A binder for this FAS1 domain-containing protein from Bacteroidota faces a chemical puzzle: the site mixes hydrophobic side chains, which gain from being buried, with polar and charged groups, which need water or a suitable partner.

Target sequence: MSKSIQAAGLDEKLSQKGPFTIFAPTNIAFGKLQAIKMNDLLKTENKESLITFLNHHVIDGITNYKDLKDNQKLVTTNGRELTVKFVSGKVTINNAVLQGRDSIGSNGIVHSLDTVIQFD

Starting nanobody: QVQLQESGGGLVQPGGSLRLSCAASGFTSILYLDSWVRQAPGEGREWVSDIIEVFGLIFYADSVKGRFTIARDNVKNTLYLLMDSLKSDDTAVYYCARYPNLGLSLREENYHWGQGTQVTVSS

This is the structural model for those sequences.
């Protein structure tokens, strides 16, 4: 027995949220976290916390690398503020360094980071 | 119209291998949480593996760690479950499930589900 998809309007609302800009830590950046902390976030019972943590890395709308400005403020999908800085030839998002040009997905753009985003 | 379609199930002997596929169409986000979930006869559903591709994050249930591998082919928009060292208690219907947009608060009713594919491990 297949699950039915709800009325097209409801499905469309959920599917069309976006576009997004995602500041995605690399595998190495995630590896800088303690393995126990990361494993705890990946457990089924901790999915809500994982989603909250990941949304610290998600911005509504498209923000291209070339359009970032020094001291620019960006607001995450869960309402936290990120600050863009140009430091010693690098572009940072809070504590994290952008790794360069990144991929465009089907409904957004992904920029790689050298570490996970932290807030003060 | 969004769709998930599983394939690759079948009958296999203990110790054997199978590759399940889940073809996805009609989705427009890049913030998916994709899952393999199985249900044995007379049992509740077991969440076998999760992947959040855009972040490269993967989870496995303890019951399948080291034997199963989740993977995604972004060009074909297809989710895979590579199952090795199969045992009789891996016999179940395997479903793929997708939460289509992690930018929204997680709500169970918003998962999309495939039809399921039967895996039977028997001598």
């Amino acid at each position: 027995m297949s699950k039915s998809i709800q009325a097209a309007g409801l499905d469309e609302k959920l599917s069309q949220k976006g576009p997004f800009t995602i500041f995605a830590p690399t595998n190495i950046a995630f590896g800088k976290l303690q393995a126990i902390k990361m494993n705890d976030l990946l457990k089924t019972e901790n999915k809500e916390s994982l989603i909250t943590f990941l949304n610290h890395h998600v911005i509504d709308g498209i923000t291209n690398y070339k359009d970032l400005k020094d001291n620019q403020k960006l607001v995450t999908t869960n309402g936290r503020e990120l600050t863009v800085k140009f430091v010693s030839g690098k572009v940072t998002i809070n504590n994290a360094v952008l790794q360069g040009r990144d991929s465009i997905g089907s409904n957004g753009i992904v920029h790689s980071l050298d570490t996970v985003i932290q807030f003060d | 119209q969004v769709q998930l379609q599983e394939s690759g199930g079948g009958l296999v002997q203990p110790g054997g291998s199978l590759r399940l596929s889940c073809a996805a169409s009609g989705f427009t986000s890049i913030l998916y949480l994709d899952s393999w979930v199985r249900q044995a006869p007379g049992e509740g559903r077991e969440w076998v593996s999760d992947i959040i591709e855009v972040f490269g994050l993967i989870f496995y249930a303890d019951s399948v760690k080291g034997r199963f591998t989740i993977a995604r082919d972004n060009v074909k928009n297809t989710l895979y479950l590579l199952m090795d060292s199969l045992k009789s208690d891996d016999t179940a219907v395997y479903y793929c499930a997708r939460y289509p947009n992690l930018g929204l608060s997680l709500r169970e009713e918003n998962y999309h589900w495939g039809q399921g594919t039967q895996v039977t491990v028997s001598s």

All structures and outcomes here are a model's predictions, not laboratory measurements. Numbering runs sequentially along each chain, without an antibody scheme, and residues belong to the nanobody unless marked as the target's. Each round mutates the incumbent, the best design so far.

Problem 1. In CDR2, F55 nestles among target I22, A24, P25, F30, L54 and H57. In CDR3, L102 touches target I51 and makes a backbone hydrogen bond to target N55, which G103 grazes. What do F55G, L102I and G103A do?

Solution. The predicted effect is strongly negative, and no reliable pose emerges. Removing the ring probably empties a hydrophobic pocket, though the other mutations may contribute.

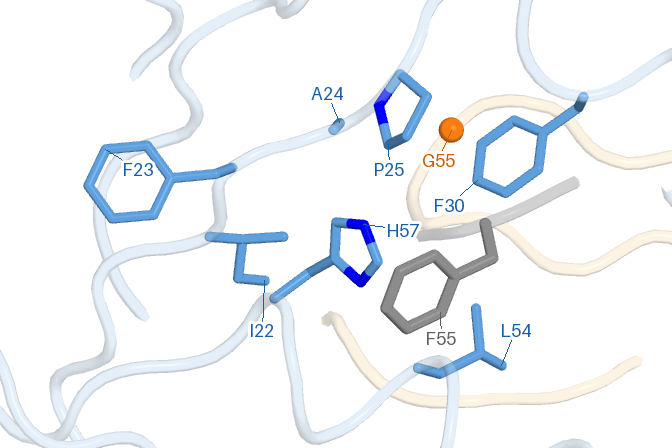
F55G, with the old side chain gray, the new residue orange, and target residues including I22, F30 and H57 blue. These views use one predicted model apiece and draw its polar contacts as dashes; the description keeps to bonds found in a majority of the models.

Problem 2. Methionine offers the surroundings of F55 a flexible hydrophobic chain. How does F55M fare with L102I, beside target I51?

Solution. It comes out far behind in the prediction, its placement uncertain. Methionine may be a poor substitute for a flat ring, but L102I could also explain both rounds.

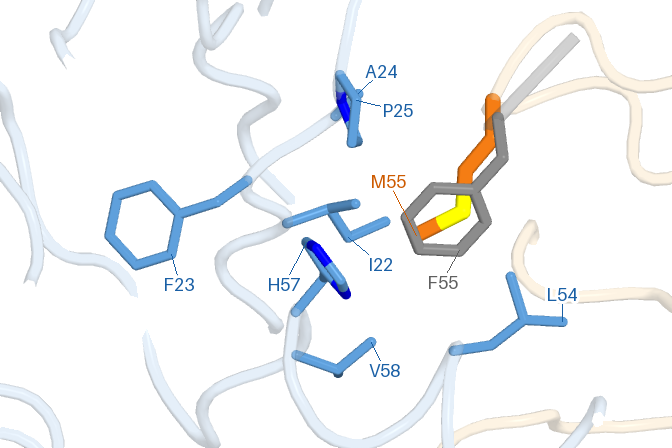
F55M among target I22, P25, L54 and H57.

Problem 3. L33 rests against target K47, Y111 brushes it, and G103 grazes target N55. What follows from L33M, G103L and Y111T?

Solution. The trio is predicted to improve binding and is carried forward. L103 reaches target F20, N55, V58 and T77, M33 keeps the contact with target K47, and T111 has no steady partner. The newly covered patch plausibly outweighs the packing lost at I52 and L104.

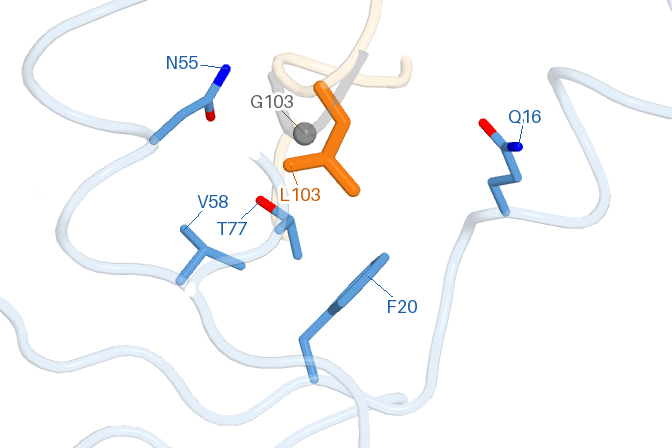
G103L with target F20, N55, V58 and T77.

Problem 4. T28 skims target S106 and N107, while L103 covers the patch around target F20. Do T28I and L103I help?

Solution. The pair comes out behind in the prediction. I28 barely reaches target S106, I103 loses target N55 and V58, and the backbone hydrogen bond from L102 disappears. Branching closer to the backbone may fit position 103 less well.

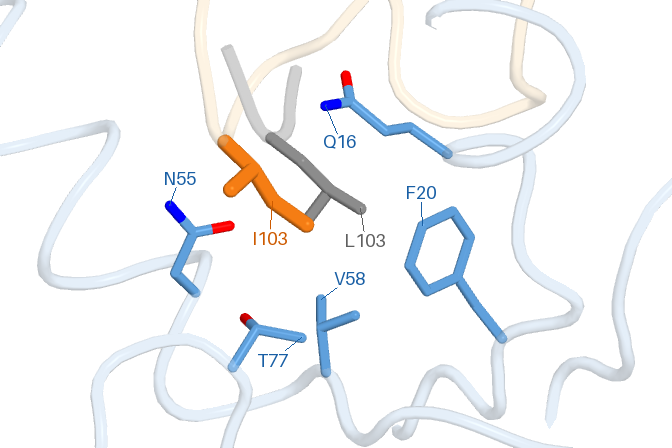
L103I with target F20, N55, V58 and T77.

Problem 5. I52 lightly touches target L50 and L54, and F59 lies on target L42 and L50. What about the smaller side chains of I52V and F59L?

Solution. The predicted effect is negative. The pose shifts, with V52 meeting target L54 and L59 meeting target M38 and L42. I30, L31 and L57 each lose some packing, suggesting that local gains cost fit elsewhere.

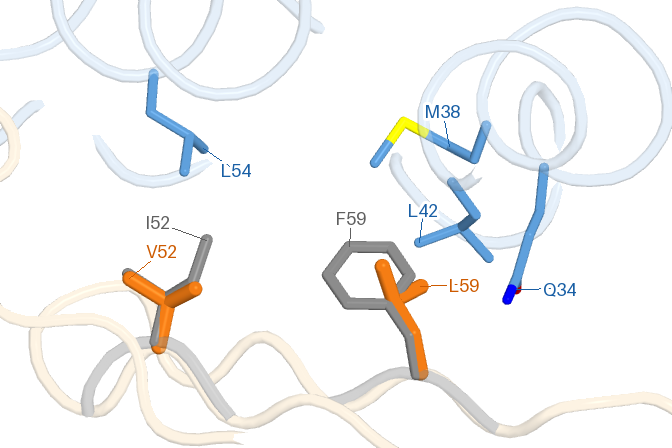
F59L and I52V near target M38, L42 and L54, with the old binder laid onto the new pose.

Problem 6. Y32 has no lasting contact, and N101 only brushes target Q16 and K17. How do Y32Q and N101S fare?

Solution. This design comes out ahead in the prediction and becomes the incumbent. Neither new residue does much at the interface, but I30 gains a backbone hydrogen bond to target N107 and L104 settles against target Q16. The benefit may come indirectly, through loop shape.

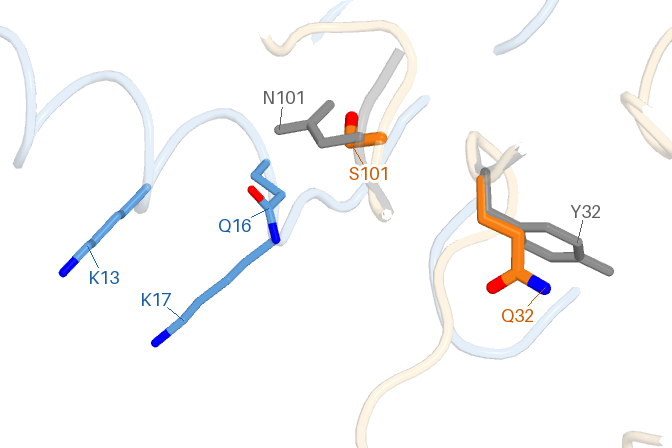
N101S and Y32Q with target K13, Q16 and K17.

Problem 7. I30 contacts target I22, N107 and G108; L57 contacts target F30, L50 and L54; S105 grazes target E12. What happens with I30Q, L57W and S105Y?

Solution. They are predicted to impair binding severely, leaving no dependable pose. Polar glutamine may suit its partly hydrophobic site poorly, or tryptophan may crowd the target helices.

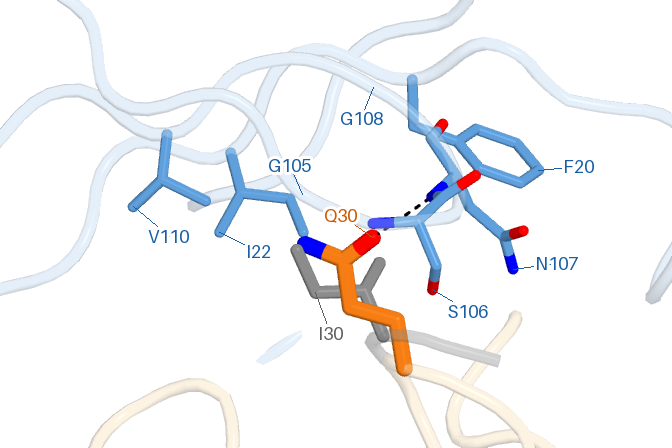
I30Q near target I22, N107 and G108.

Problem 8. In CDR1, S29 hydrogen-bonds to target N107, as does the backbone of I30, which also touches target I22 and G108. Are S29Q and I30T useful?

Solution. The predicted effect is negative. Q29 keeps its bond, and T30 adds hydrogen bonds with target S106 and N107 but retains packing only against target I22. L104 also leaves target Q16. New hydrogen bonds must repay the cost of shedding water, so they may not offset lost packing.

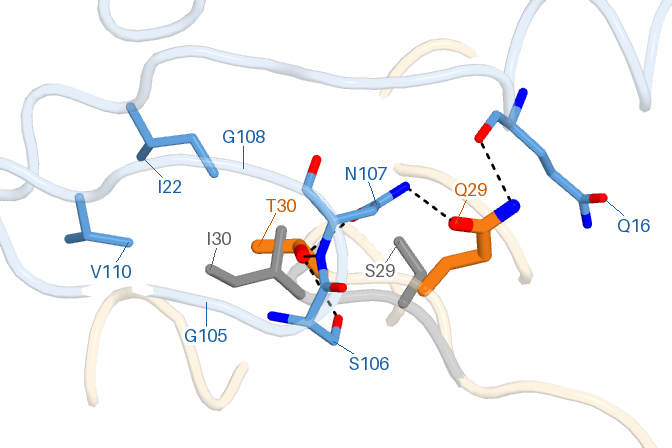
I30T and S29Q beside target I22, S106 and N107.

Problem 9. F27 skims target Q16 and K17, F55 fills the pocket by target P25, and L106 leans on target K47, E48 and I51. What do F27D, F55L and L106Y bring?

Solution. They come out far behind in the prediction, without a trustworthy pose. Losing the F55 ring is again a suspect, although it does not change alone.

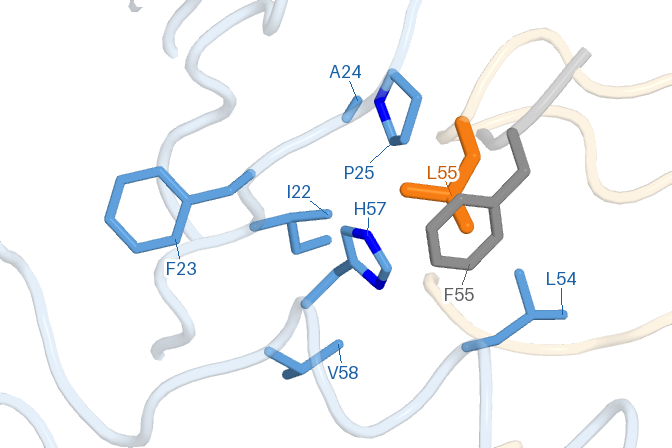
F55L among target I22, P25, L54 and H57.

Problem 10. Neither Y99 nor T111 touches the target steadily. What results from Y99L with T111Y, which restores the original tyrosine?

Solution. The predicted effect is positive, and both mutations join the incumbent. Neither makes steady contact, yet T28 gains a backbone hydrogen bond to target S106, and I30 and V54 pack against target V110. Local contacts do not explain this; the loops may settle differently.

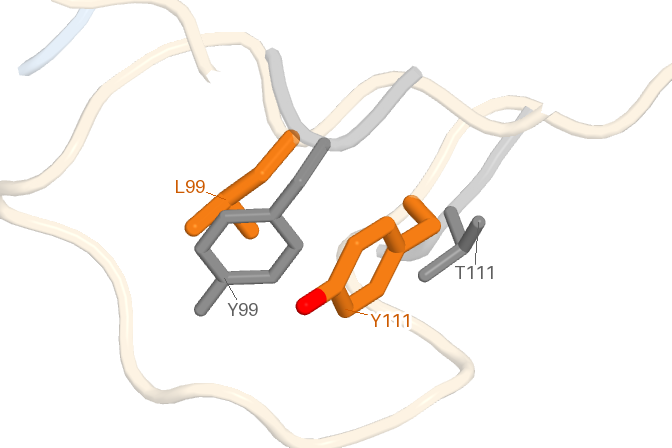
Y99L and T111Y, with no target residue close enough to draw.

Problem 11. The T28 backbone bonds to target S106, L31 covers target F20, I22 and V58, and V54 touches target I22 and V110. How do T28I, L31A and V54L compare?

Solution. The design falls far behind in the prediction and cannot be placed with confidence. Shrinking one neighbour of target I22 while enlarging another may leave both a gap and a clash.

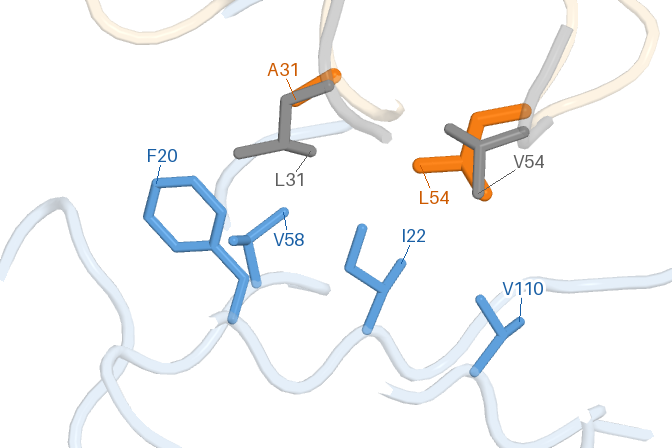
V54L and L31A around target F20, I22, V58 and V110.

Problem 12. L57 lies against target F30 and L54, and L103 against target F20 and T77. What is the effect of L57A with L103I?

Solution. The pair is predicted to impair binding. A57 loses target L54, while I103 keeps its partners and adds target Q16. Alanine may be too short, though L103I also features in the setback of round 4.

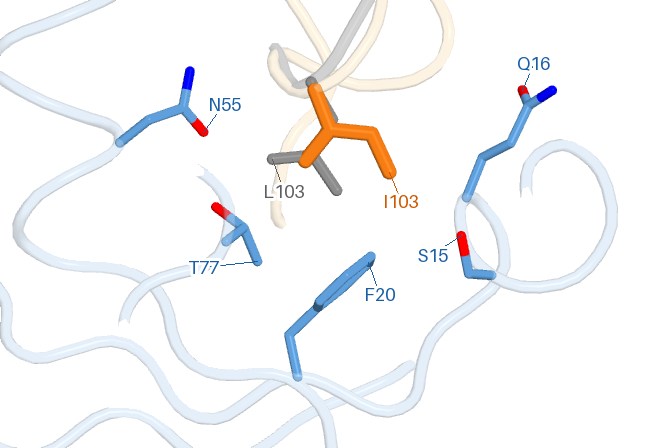
L103I near target Q16, F20 and T77.

Problem 13. L31 meets target F20, I22 and V58, and F59 meets target L42 and L50. Where do L31I and F59M lead?

Solution. The prediction is about level, so the incumbent stays. Both replacements keep the same partners, and L102 picks up target L54. These positions seem to accept some other hydrophobic side chains of similar reach.

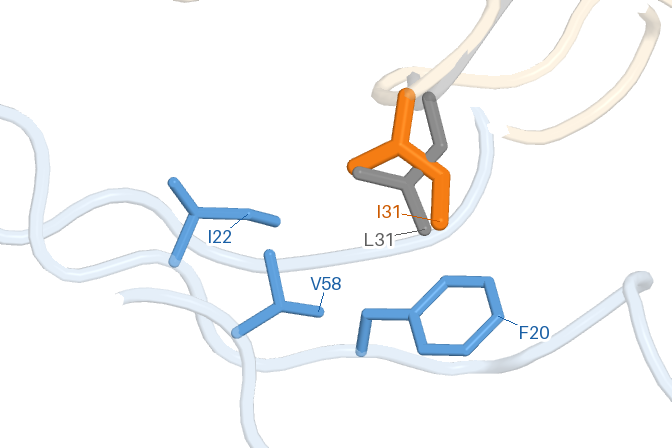
L31I against target F20, I22 and V58.

Problem 14. I30 sits between target I22, V110 and the target's G105 to G108 turn. F59 covers target L42 and L50, and L103 target F20 and T77. What comes of I30Q, F59R and L103W?

Solution. The predicted effect is large and negative. Q30 retains only target G105, losing its backbone hydrogen bonds, and W103 trades target F20 for target K17. R59 bonds to the backbone of target K43 but brings its positive charge near target K47. Lost CDR1 anchoring and charge repulsion are both plausible causes.

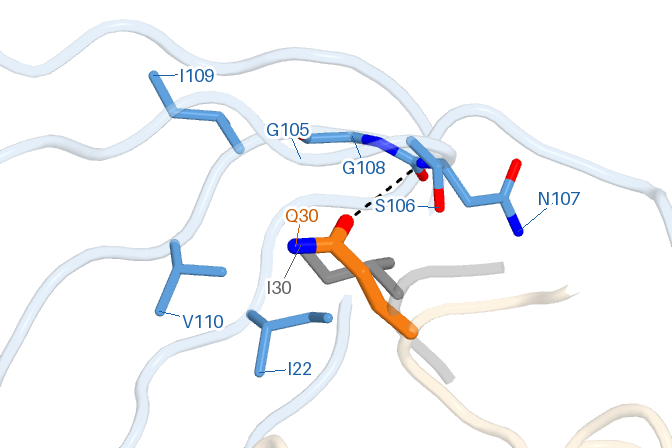
I30Q with target I22, G105, N107 and V110.

Problem 15. S29 bonds to target N107, while L31 and L103 share target F20. How do the aromatic mutations S29Y, L31F and L103F perform?

Solution. They come out far behind in the prediction. Y29 loses the hydrogen bond, and I30 loses its backbone bond to target S106. F31 leaves target F20, and both new phenylalanines touch target N55 and V58, perhaps crowding CDR1 out of position.

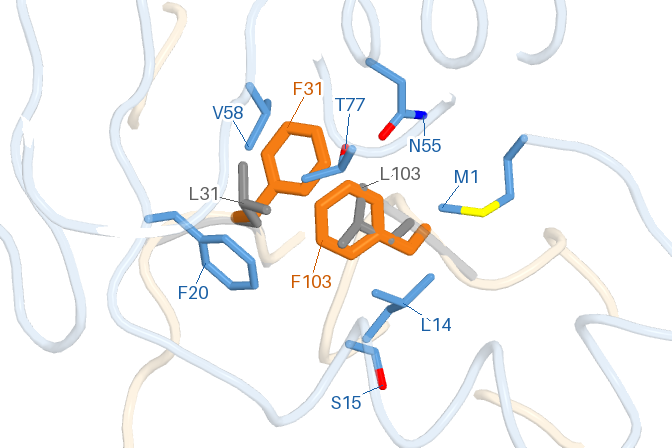
L103F and L31F near target F20, N55 and V58.

Problem 16. V54 rests on target I22 and V110, and F59 on target L42 and L50. What if V54M accompanies F59A?

Solution. Together they are predicted to impair binding greatly. M54 keeps its partners, but A59 loses target L50 and I30 loses target V110. Methionine may displace I30, while alanine probably leaves hydrophobic surface uncovered.

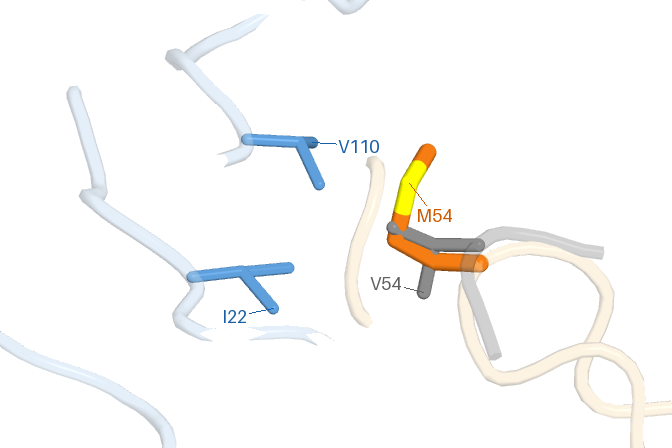
V54M beside target I22 and V110.

Problem 17. S101 has no stable partner, and L106 lies along target K47, E48 and I51. What do S101Y and L106Y do?

Solution. The predicted effect is strongly negative. Y101 reaches target L14, K17 and F20, but Y106 loses target I51, the pose moves, and T28 and S29 lose their hydrogen bonds. Making room for the rings may pull CDR1 away.

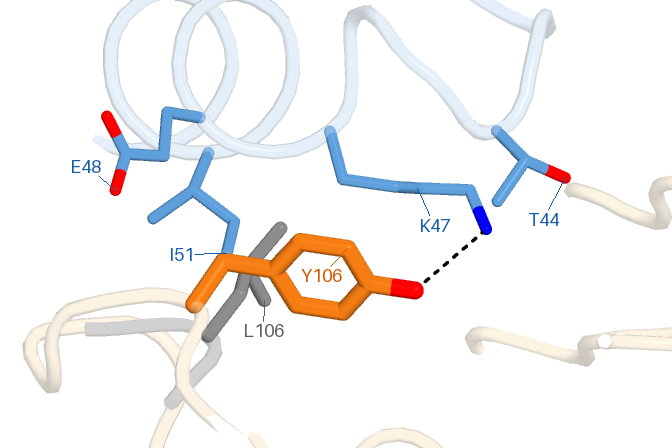
L106Y near target K47, E48 and I51, with the old binder laid onto the new pose.

The best design is the incumbent from round 10, which comes out far ahead of the start in the prediction, with a confidently modelled interface. It carries Y32Q, L33M, Y99L, N101S and G103L.

Final sequence: QVQLQESGGGLVQPGGSLRLSCAASGFTSILQMDSWVRQAPGEGREWVSDIIEVFGLIFYADSVKGRFTIARDNVKNTLYLLMDSLKSDDTAVYYCARLPSLLLSLREENYHWGQGTQVTVSS

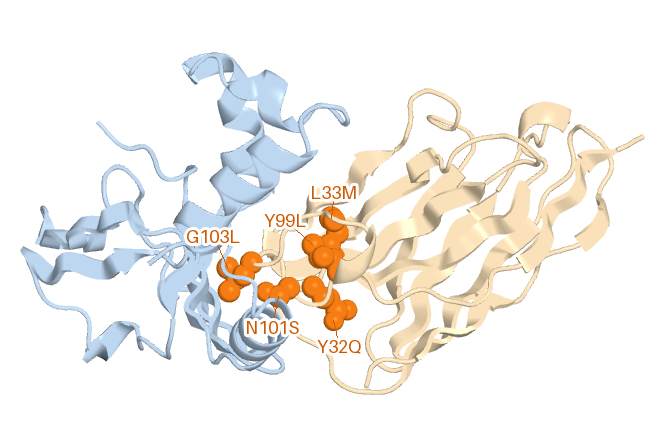
The final complex, with the target pale blue, the binder pale orange and the side chains that differ from the start as orange spheres.

The predictions favor a closely fitted hydrophobic centre: phenylalanine at 55 in the pocket by target P25 and H57, compact valine at 54, and leucines at 57, 102, 103 and 106. They favor isoleucine at 30, leucine or isoleucine at 31, and phenylalanine or methionine at 59. Around this centre, residues 28 to 30 hydrogen-bond to target S106 and N107, the backbones of Y60 and L102 bond to target T44 and N55 respectively, and D50 forms a salt bridge with target K47.

Because the mutations come in groups, preferences at single positions remain inferences. With that caution, the predictions favor avoiding polar side chains at 30, positive charge near target K47, alanine in place of packing residues, and extra rings at the interface. They also favor exploring loop positions with little direct contact, where a change may help the existing interface fit more closely.